# An antibody Fv against P56860, side chain by side chain

The starting design is an antibody Fv that sits on a mostly helical surface of its target, the protein with UniProt accession P56860.

Target sequence: MMTAEVRTPEQGGGPLTTEPRAPRSAPGHADASAPAFGPETDPRDIIRWALAAHPDLLMPSAFNLNGVVLLDLAAQAGYRGEVVFVDTGYHFPETLATRDRLESRYPELTFVTLNAGASPDDGQTPPDLYASDPDACCAARKVDPLQRYLKEQGPSALLNARSRDQASTRADIPFVEEGGARRRVNPLAHWTREQLEAYAAEHDLPVNPLYFDGFLSIGCWPCTRAVKPGEDARAGRWAGKGKTECGLWQGENKL

Starting design: VH: QVQLVQSGAEVKKPGASVKLSCKASGYTFTWYYINWVRQAPGKGLEWIAHINPWGGSTYYNEKFKGRATLTADKSTSTAYMQLSSLRSEDTAVYFCARDMYWYGMDVWGQGTTVTVSS VL: DIVMTQSPSSLSASVGDRVTITCKASQDIVNYVAWYQQKPGKAPKALIYAASSLQSGVPDRFTGSGSGTDFTLTISSLQPEDFADYFCQQYFSYPYTFGGGTKVEIK

Here is the predicted structure of the unmutated complex.
Amino acid sequence: MMTAEVRTPEQGGGPLTTEPRAPRSAPGHADASAPAFGPETDPRDIIRWALAAHPDLLMPSAFNLNGVVLLDLAAQAGYRGEVVFVDTGYHFPETLATRDRLESRYPELTFVTLNAGASPDDGQTPPDLYASDPDACCAARKVDPLQRYLKEQGPSALLNARSRDQASTRADIPFVEEGGARRRVNPLAHWTREQLEAYAAEHDLPVNPLYFDGFLSIGCWPCTRAVKPGEDARAGRWAGKGKTECGLWQGENKL
Amino acid sequence: QVQLVQSGAEVKKPGASVKLSCKASGYTFTWYYINWVRQAPGKGLEWIAHINPWGGSTYYNEKFKGRATLTADKSTSTAYMQLSSLRSEDTAVYFCARDMYWYGMDVWGQGTTVTVSS
Amino acid sequence: DIVMTQSPSSLSASVGDRVTITCKASQDIVNYVAWYQQKPGKAPKALIYAASSLQSGVPDRFTGSGSGTDFTLTISSLQPEDFADYFCQQYFSYPYTFGGGTKVEIK
């Protein structure tokens, strides 16, 4: 069984809360149609619309640059919900340090850490699955824990930090994506990396230190390298493995 | 080679101001915070403030707020600290040090001695 | 402000000795602790970050350990160049604060 550690604003952190948040509404319904959003729309207005349409909105995050910028914008727009992070056991220590800075900076948010559930002495998980079968490793340690949590919580929408500038596989991401188990809202869909950096600099946001060493898309340490000049930002993910996306955005696993 | 080179020793009277400099070389200046830390004779280390040259944001130890002012010049890779309303207890060696949070203050300047006496 | 209580304030040791210096934080600071060495008239030199990670170019006779509130710097076999002052520092929250220092002297 997956375990989660939940910190609430009133308690300053701790074990899972025994008080549920407000009851989850039914999965997304078309009666809350999105406004016509464009490239100049302030992401905070998109987030405010999403909060009004989906009071049960959840925000998954891996605390990359996009995710950190989204988190700050969401806090400004009145988001007070959960920030859901999957601890795969393979994150860089720099990523965990970024999480700790964000928790300290936003005491009004509830940071939920989902543990992949693997014990050091479990005896059943191959020790090098990330090398031999990265799709199975990603499924077991990242996709499955998050999917299970989302099924249990039943949010009608997710707030995602994806932008079109991140990778060729994301070039056509809309502001609001329909279909699947829930609506997906991408307030940063039209922001460039330059806009994200300018925002982070202006607001002194906690940025993963590896970003400055050329790690433009940061995942787990076994599958991440620095991007060479001129490469796609996600080229450092699963280098030599033939994989360009996590299963979170593919087919039946699409969040 | 990564280094921070600080300005020379200063002698000031009480009530005066001093402006210290810290010139960075061998790395990308805007990627690291610049901290200012002082050490009075025979005493320990005291953190004053830091600046993020990336966007110019600062955070000050409350003890120095209103007296210390940090600035950074990206074009010369130089950080500055101005300390005003000097008192004899401000007599110390003032260090600059860079950090990228997780890695601590990994490179320090050589220090600038400031002497405040009548 | 987070208080870093460092002990001992001084110690005497011989070359080859194992030396242990401790810091206690006034609250849980996870592992956001650094250790510095300072020789007379010189700037501090970084030894350890994140409680236990060795800075580049630092000899492996220096080890850091601990988490939460209790932290330790160990020098496994003291060398002549290790006679210096040592400081811990927390960078968990503002203001950053240092321990009072430990002077390691030749016996």
């Amino acid at each position: 069984m997956m375990t989660a550690e939940v910190r609430t604003p009133e308690q300053g952190g701790g074990p899972l809360t025994t008080e549920p948040r407000a009851p989850r509404s039914a999965p997304g319904h078309a009666d809350a149609s999105a406004p016509a959003f464009g490239p100049e729309t302030d992401p905070r207005d998109i987030i405010r619309w999403a909060l009004a349409a989906h009071p049960d909105l959840l925000m998954p995050s891996a605390f990359n640059l996009n995710g950190v910028v989204l988190l700050d914008l969401a806090a400004q727009a009145g988001y007070r919900g959960e920030v859901v992070f999957v601890d795969t056991g393979y994150h860089f220590p720099e990523t965990l340090a970024t999480r700790d800075r964000l928790e300290s900076r936003y005491p009004e948010l509830t940071f939920v850490t989902l543990n992949a559930g693997a014990s050091p002495d479990d005896g059943q998980t191959p020790p090098d699955l990330y090398a031999s079968d990265p799709d199975a490793c990603c499924a077991a340690r990242k996709v499955d824990p998050l999917q299970r949590y989302l099924k249990e919580q039943g949010p009608s929408a997710l707030l995602n930090a994806r932008s079109r500038d991140q990778a060729s596989t994301r070039a056509d991401i809309p502001f609001v994506e329909e279909g699947g188990a829930r609506r997906r809202v991408n307030p940063l869909a039209h922001w460039t990396r330059e806009q994200l950096e300018a925002y982070a600099a202006e607001h002194d946001l906690p940025v993963n230190p590896l970003y400055f060493d050329g790690f433009l898309s940061i995942g787990c340490w076994p599958c991440t390298r620095a991007v060479k000049p001129g490469e796609d930002a996600r080229a450092g993910r699963w280098a030599g493995k033939g994989k360009t996306e996590c299963g979170l955005w593919q087919g039946e696993n699409k969040l | 080679q990564v280094q921070l080179v600080q300005s020379g020793a200063e002698v000031k009277k009480p009530g005066a101001s001093v402006k210290l400099s810290c010139k960075a070389s061998g790395y990308t200046f805007t990627w690291y915070y610049i901290n200012w830390v002082r050490q009075a004779p025979g005493k320990g280390l005291e953190w004053i403030a830091h600046i993020n040259p990336w966007g110019g944001s600062t955070y000050y130890n409350e003890k120095f707020k209103g007296r210390a002012t940090l600035t950074a010049d990206k074009s010369t890779s130089t950080a500055y600290m101005q300390l005003s309303s000097l008192r004899s207890e401000d007599t110390a060696v003032y260090f600059c040090a860079r950090d990228m949070y997780w890695y601590g203050m990994d490179v320090w300047g050589q220090g600038t001695t400031v002497t405040v006496s009548s | 402000d987070i208080v870093m209580t460092q002990s001992p304030s001084s110690l005497s040791a011989s070359v080859g000795d194992r030396v242990t210096i401790t810091c206690k934080a006034s609250q849980d600071i996870v592992n956001y602790v650094a250790w510095y060495q300072q020789k007379p008239g010189k700037a501090p030199k970084a030894l350890i970050y994140a409680a236990s990670s060795l800075q580049s170019g630092v000899p492996d006779r220096f080890t850091g350990s601990g988490s939460g509130t209790d932290f330790t710097l160990t020098i496994s076999s003291l060398q002549p160049e290790d006679f210096a002052d040592y400081f811990c520092q927390q960078y968990f929250s503002y203001p950053y604060t240092f321990g009072g220092g430990t002077k390691v002297e030749i016996k």

All structures and effects described here come from computation, not measurement, and real binding may differ. Numbering is sequential along each chain and follows no antibody scheme. Binder residues are marked heavy or light.

In CDR-H1 and CDR-H2, heavy Y33, N52 and S57 surround target D204, while heavy W31 and W54 meet target F212. CDR-H3, from heavy M100 to Y103, lies across target P93, E94, A97, R101, P209 and F212. Light Y32 reaches target A97 and D100. Each mutant is made from, and compared with, the current lead, initially this design.

## The light chain at target D100

Does light Y32W confer improved recognition of the target? No, predicted recognition worsens greatly. The tyrosine, in CDR-L1, rests against target A97 and D100 and hydrogen-bonds to D100. With tryptophan, the binder cannot be placed reliably, perhaps because the larger ring cannot reproduce that fit.

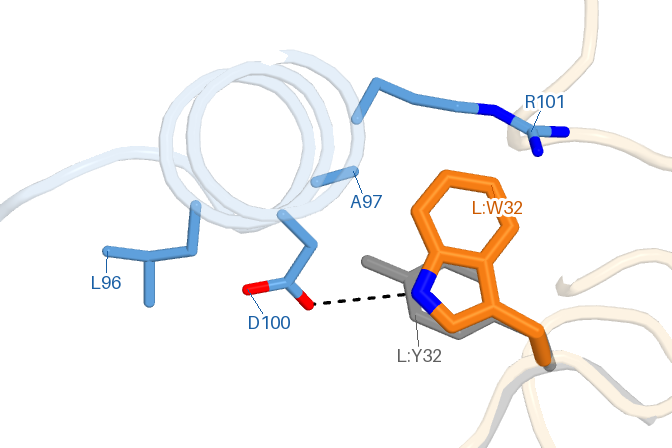
Light Y32W beside target L96, A97, D100 and R101, with the old side chain gray, the new one orange and target residues blue. These views use one predicted model apiece and draw its polar contacts as dashes; only those that persist from model to model count as bonds in the text.

Is it true that light Y32V would leave predicted binding unaffected? No, it would drop sharply. The binder's position again becomes uncertain. Valine is short and has no hydroxyl to offer target D100. Since both a larger and a smaller residue fail, the site appears to need tyrosine's shape and polar tip.

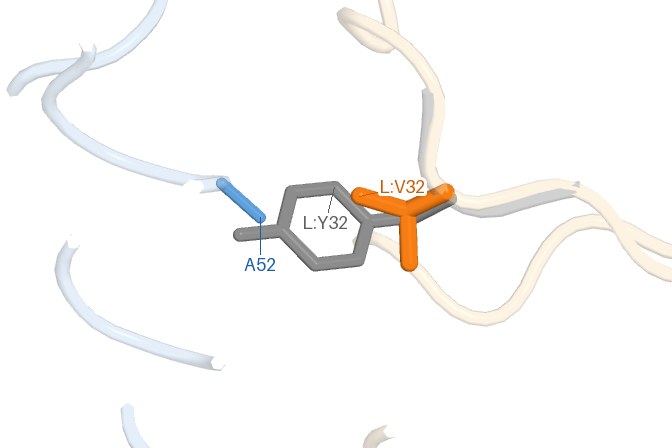
Light Y32V near target A52, with the old binder overlaid on the new pose.

## Heavy-chain loops across the target helices

Is heavy W54M expected to increase the affinity of the binder for the target? No; a large decrease is expected. This CDR-H2 tryptophan spans target E197, A200, A201, V207 and F212, and the mutant has no dependable placement. Methionine is hydrophobic too, but probably too narrow and flexible to cover that patch.

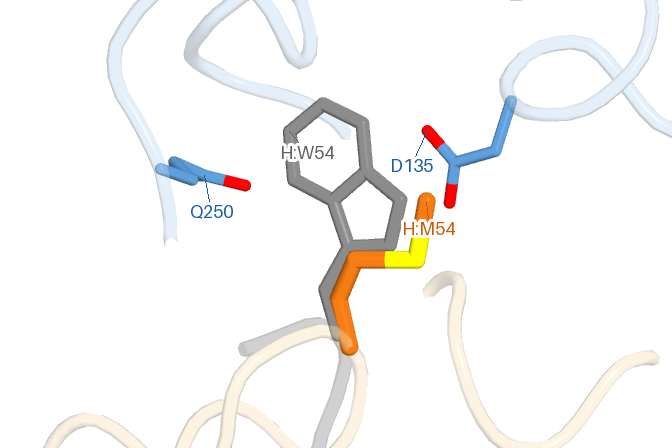
Heavy W54M near target D135 and Q250, with the old binder overlaid on the new pose.

Does heavy Y103W improve recognition? No, modelled recognition is far worse. The tyrosine hydrogen-bonds to target E94 and lies against E94 and P209. Tryptophan leaves the complex poorly defined, plausibly through its added bulk and the loss of the hydroxyl.

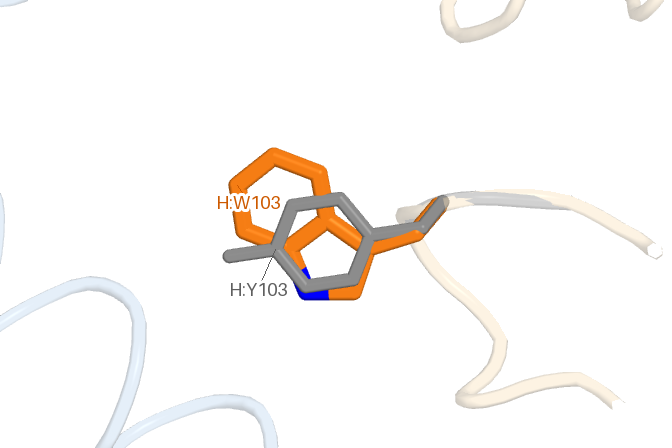
Heavy Y103W, with the old binder overlaid on the new pose.

Is it true that heavy W54I + heavy S57N would leave modelled binding unchanged? No, it would fall steeply. No trustworthy arrangement replaces the tryptophan's broad contact and the serine's contact with target D204. Losing the ring may be enough, as heavy W54M suggests, so the asparagine cannot be judged separately.

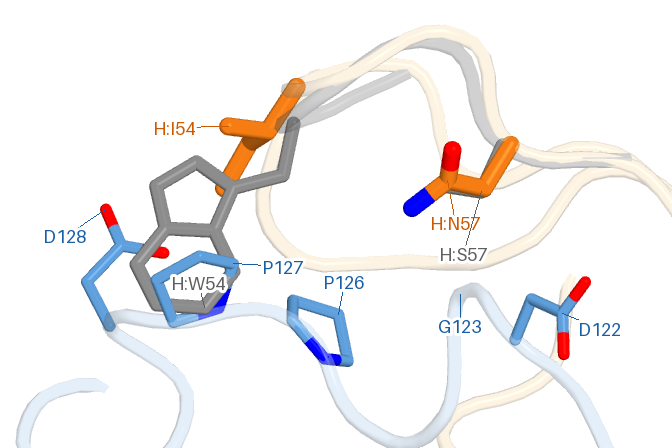
Heavy W54I + heavy S57N near target D122, G123, P126, P127 and D128, with the old binder overlaid on the new pose.

Is heavy W102Y + light F92W expected to increase affinity? Yes, an increase is expected, and this mutant becomes the current lead. Heavy Y102 keeps the tryptophan's contacts with target P93, E94 and A97. In CDR-L3, light W92 just grazes target D100, whereas phenylalanine has no consistent partner. A better fit at either position could account for the gain, so neither replacement earns the credit alone.

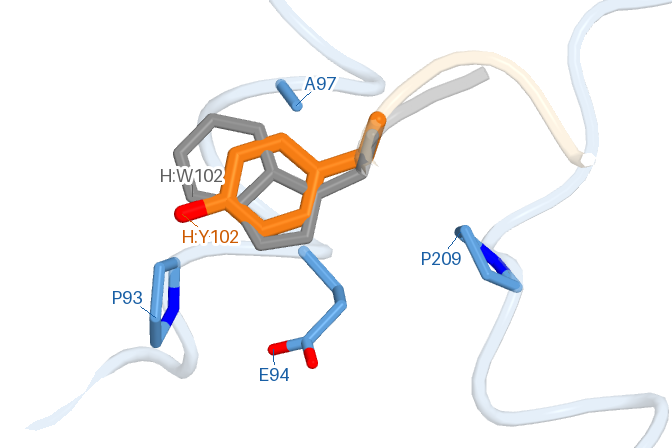
Heavy W102Y with target P93, E94, A97 and P209.

Does heavy N52Q + light W92F confer better recognition? No, computed recognition deteriorates severely. In the current lead, heavy N52 hydrogen-bonds to target D204 and light W92 brushes target D100; the mutant has no clear docking position. The starting design docks with light F92, so suspicion falls on glutamine, whose extra methylene may misplace the amide, though the pair does not isolate it.

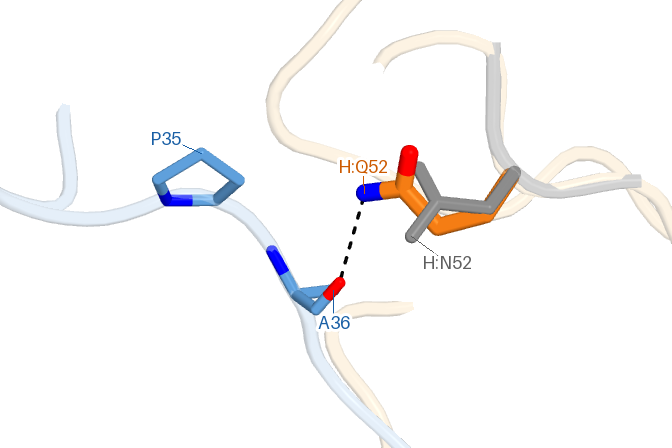
Heavy N52Q near target P35 and A36, with the old binder overlaid on the new pose.

## CDR-L1 and CDR-H1

Is it true that light V30K would leave predicted binding unaffected? No, it would rise, and the replacement joins the current lead. Valine makes no lasting contact, whereas lysine reaches target D100 and forms salt bridges with both D100 and E103. A long, positively charged side chain seems well suited to this acidic spot.

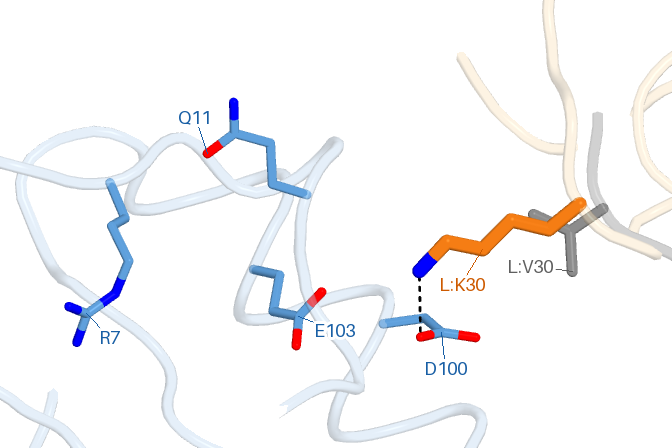
Light V30K with target R7, Q11, D100 and E103.

Is heavy W31E expected to raise affinity? No; a decrease is expected, with some doubt. Glutamate still touches target F212, as tryptophan does, but a carboxylate is presumably a poorer partner for a phenyl ring than another aromatic surface.

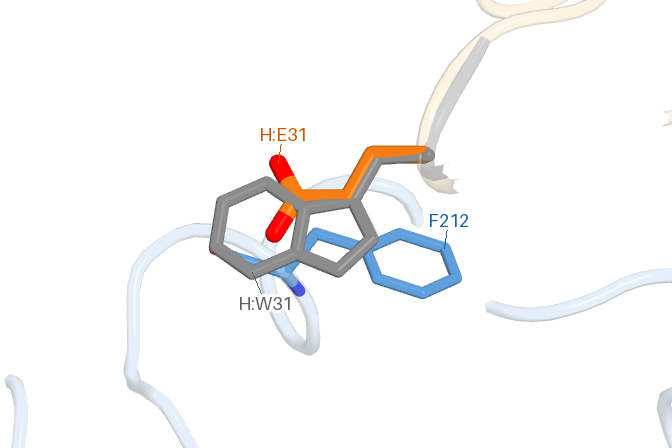
Heavy W31E with target F212.

Does heavy W31K confer improved recognition? No, predicted recognition worsens. Lysine keeps the contact with target F212, hydrogen-bonds to its backbone and forms a salt bridge with target D213. Heavy Y101 also gains contacts with target A97 and T98. However, heavy Y33 loses its hydrogen bond to target R101, heavy W54 leaves target E197, and heavy M100 leaves target F212. The new polar contacts apparently fail to repay these losses and that of the ring.

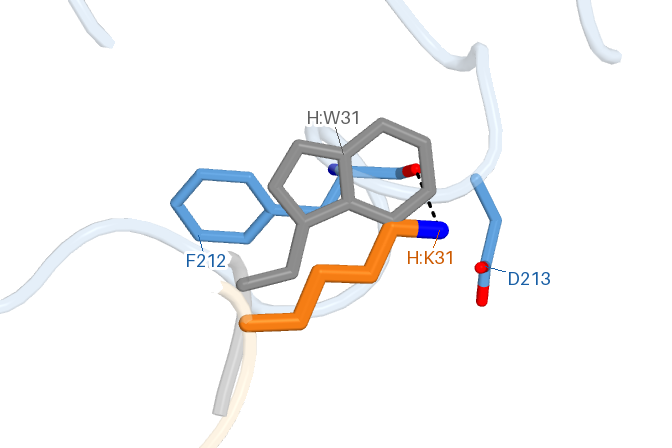
Heavy W31K with target F212 and D213.

## Around target P93, A201, D204 and F212

Is it true that heavy Y102I would leave computed binding unaffected? Yes, essentially unaffected, so the current lead keeps tyrosine. Isoleucine meets the same target residues, P93, E94 and A97, suggesting that nonpolar bulk suffices here. Meanwhile heavy Y101 gains contacts with target A97, T98 and P209, and heavy Y33 loses its hydrogen bond to target R101.

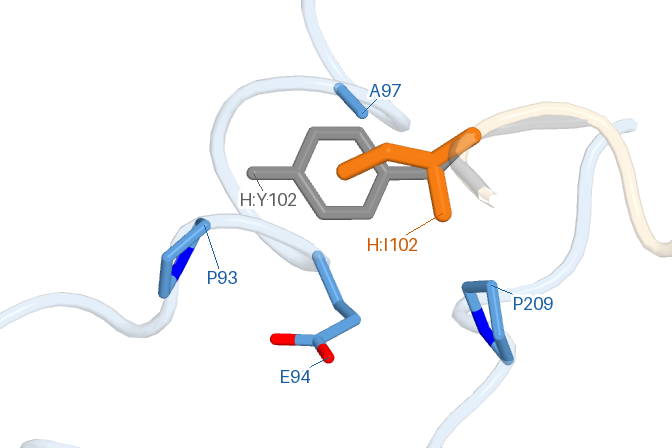
Heavy Y102I with target P93, E94, A97 and P209.

Is heavy G55S expected to increase affinity? No; a large decrease is expected. The glycine only skims target A201, yet with serine the binder has no convincing placement. So slight a contact does not explain the result. The loop may need a backbone turn that favors glycine, or lack room for a side chain beside heavy W54.

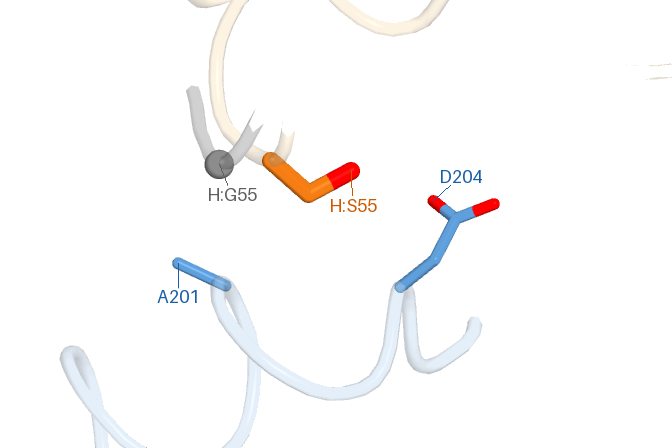
Heavy G55S with target A201 and D204.

Does heavy W31Y improve recognition of the target? Yes, modelled recognition improves slightly, and the replacement is carried forward. Tyrosine leans on target F212 just as tryptophan does, so the contacts leave the small gain unexplained. Together with the glutamate and lysine mutants, it suggests a preference for an uncharged ring.

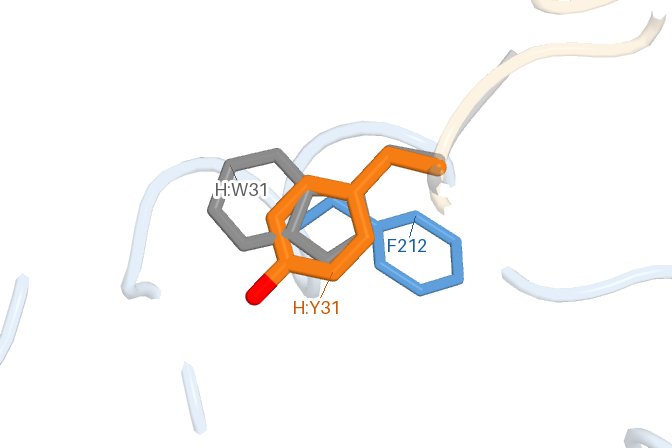
Heavy W31Y with target F212.

Is it true that heavy Y59N would leave predicted binding as it is? Yes, essentially, and the current lead stands. This CDR-H2 tyrosine has no regular target partner, and asparagine makes only glancing contact with target D204. Light W92 also picks up target S104, to no evident benefit. Heavy position 59 appears peripheral.

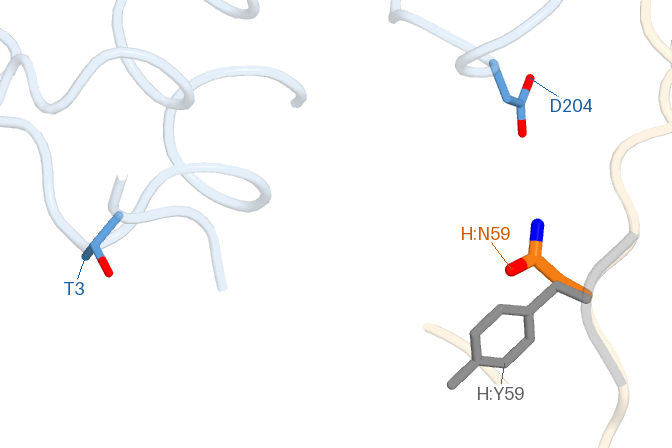
Heavy Y59N with target T3 and D204.

## CDR-H3 at target R101

Is heavy Y101Q expected to increase affinity? No; no real change is expected, and the replacement is not kept. Tyrosine lies against target R101, which glutamine scarcely reaches. The light chain may compensate: light Y32 now contacts that arginine, and the backbones of light Y91 and W92 hydrogen-bond to it. Light K30, however, loses its salt bridges.

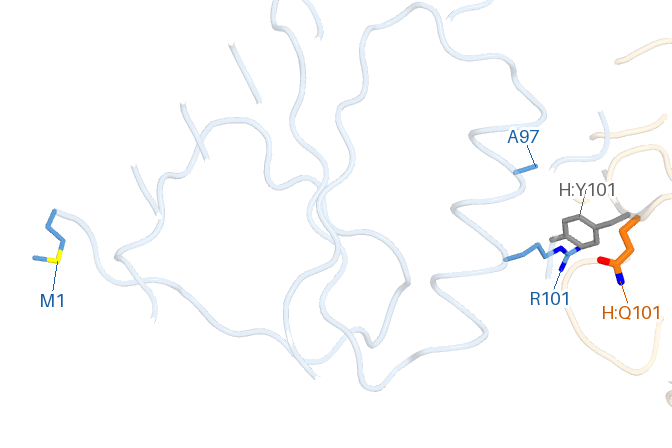
Heavy Y101Q with target M1, A97 and R101.

Does heavy Y101F confer improved recognition? No; predicted recognition is about the same, and the current lead stays. Phenylalanine preserves the contact with target R101, so the hydroxyl seems dispensable. Light W92 gains target S104, while light K30 loses its salt bridges and sits near the like charge of target R7.

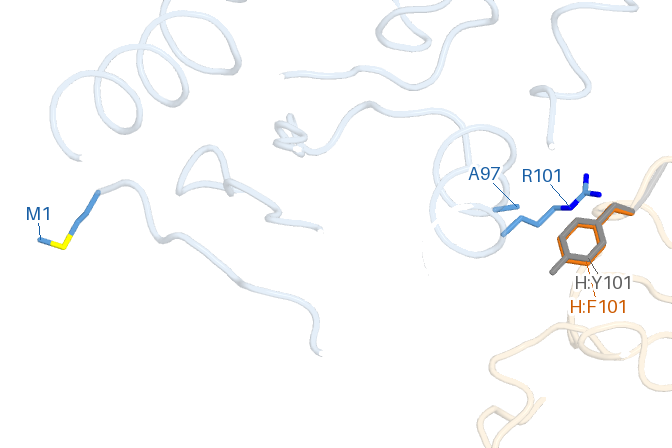
Heavy Y101F with target M1, A97 and R101.

Is it true that heavy Y101W would leave modelled binding unaffected? No, it would rise, making this mutant the current lead. Tryptophan holds target R101 and extends to A97, so its broader ring plausibly covers the helix better than tyrosine, phenylalanine or glutamine. Light K30 loses its salt bridge to target E103. Light W92 gains target S104, but that also happens in neutral mutants and is unlikely to explain the improvement alone.

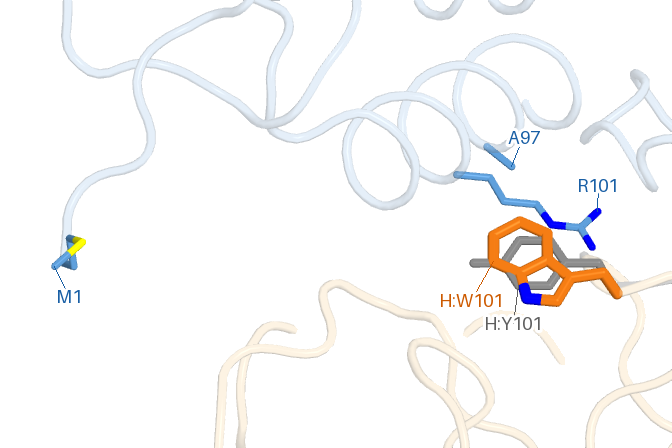
Heavy Y101W with target M1, A97 and R101.

## The whole interface

The best design of the series carries heavy W31Y + Y101W + W102Y and light V30K + F92W. It is predicted to bind far better than the starting design, with a confidently modelled interface.

Final design: VH: QVQLVQSGAEVKKPGASVKLSCKASGYTFTYYYINWVRQAPGKGLEWIAHINPWGGSTYYNEKFKGRATLTADKSTSTAYMQLSSLRSEDTAVYFCARDMWYYGMDVWGQGTTVTVSS VL: DIVMTQSPSSLSASVGDRVTITCKASQDIKNYVAWYQQKPGKAPKALIYAASSLQSGVPDRFTGSGSGTDFTLTISSLQPEDFADYFCQQYWSYPYTFGGGTKVEIK

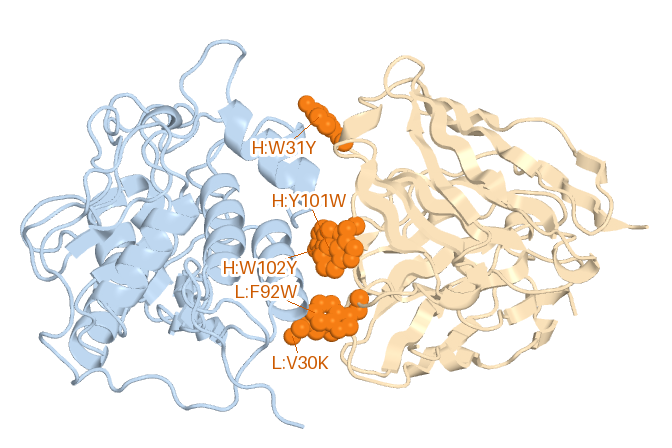
The whole final complex, with the target pale blue, the binder pale orange and side chains that differ from the start as orange spheres.

The predictions favor an interface carried by aromatic residues: heavy W54 spread over the patch around target A200, V207 and F212, and tyrosines at light 32 and heavy 103 hydrogen-bonding to target D100 and E94, respectively. They also favor glycine at heavy 55 and probably asparagine at heavy 52, facing target D204. Heavy Y33 and M100 contribute contacts, but their preferences are untested.

Around that core, the predictions favor tryptophan at heavy 101 and an uncharged ring, narrowly tyrosine, at heavy 31. Heavy Y102 and light W92 are favored as a pair, with isoleucine about as good at heavy 102. Lysine suits light 30 beside target D100, although its salt bridges do not persist in the final design.

The changes to avoid, by these predictions, are resizing the hydrogen-bonding tyrosines, trading heavy W54 for a smaller aliphatic residue, adding a side chain at heavy 55, and placing a charge against target F212, even when it brings a new salt bridge.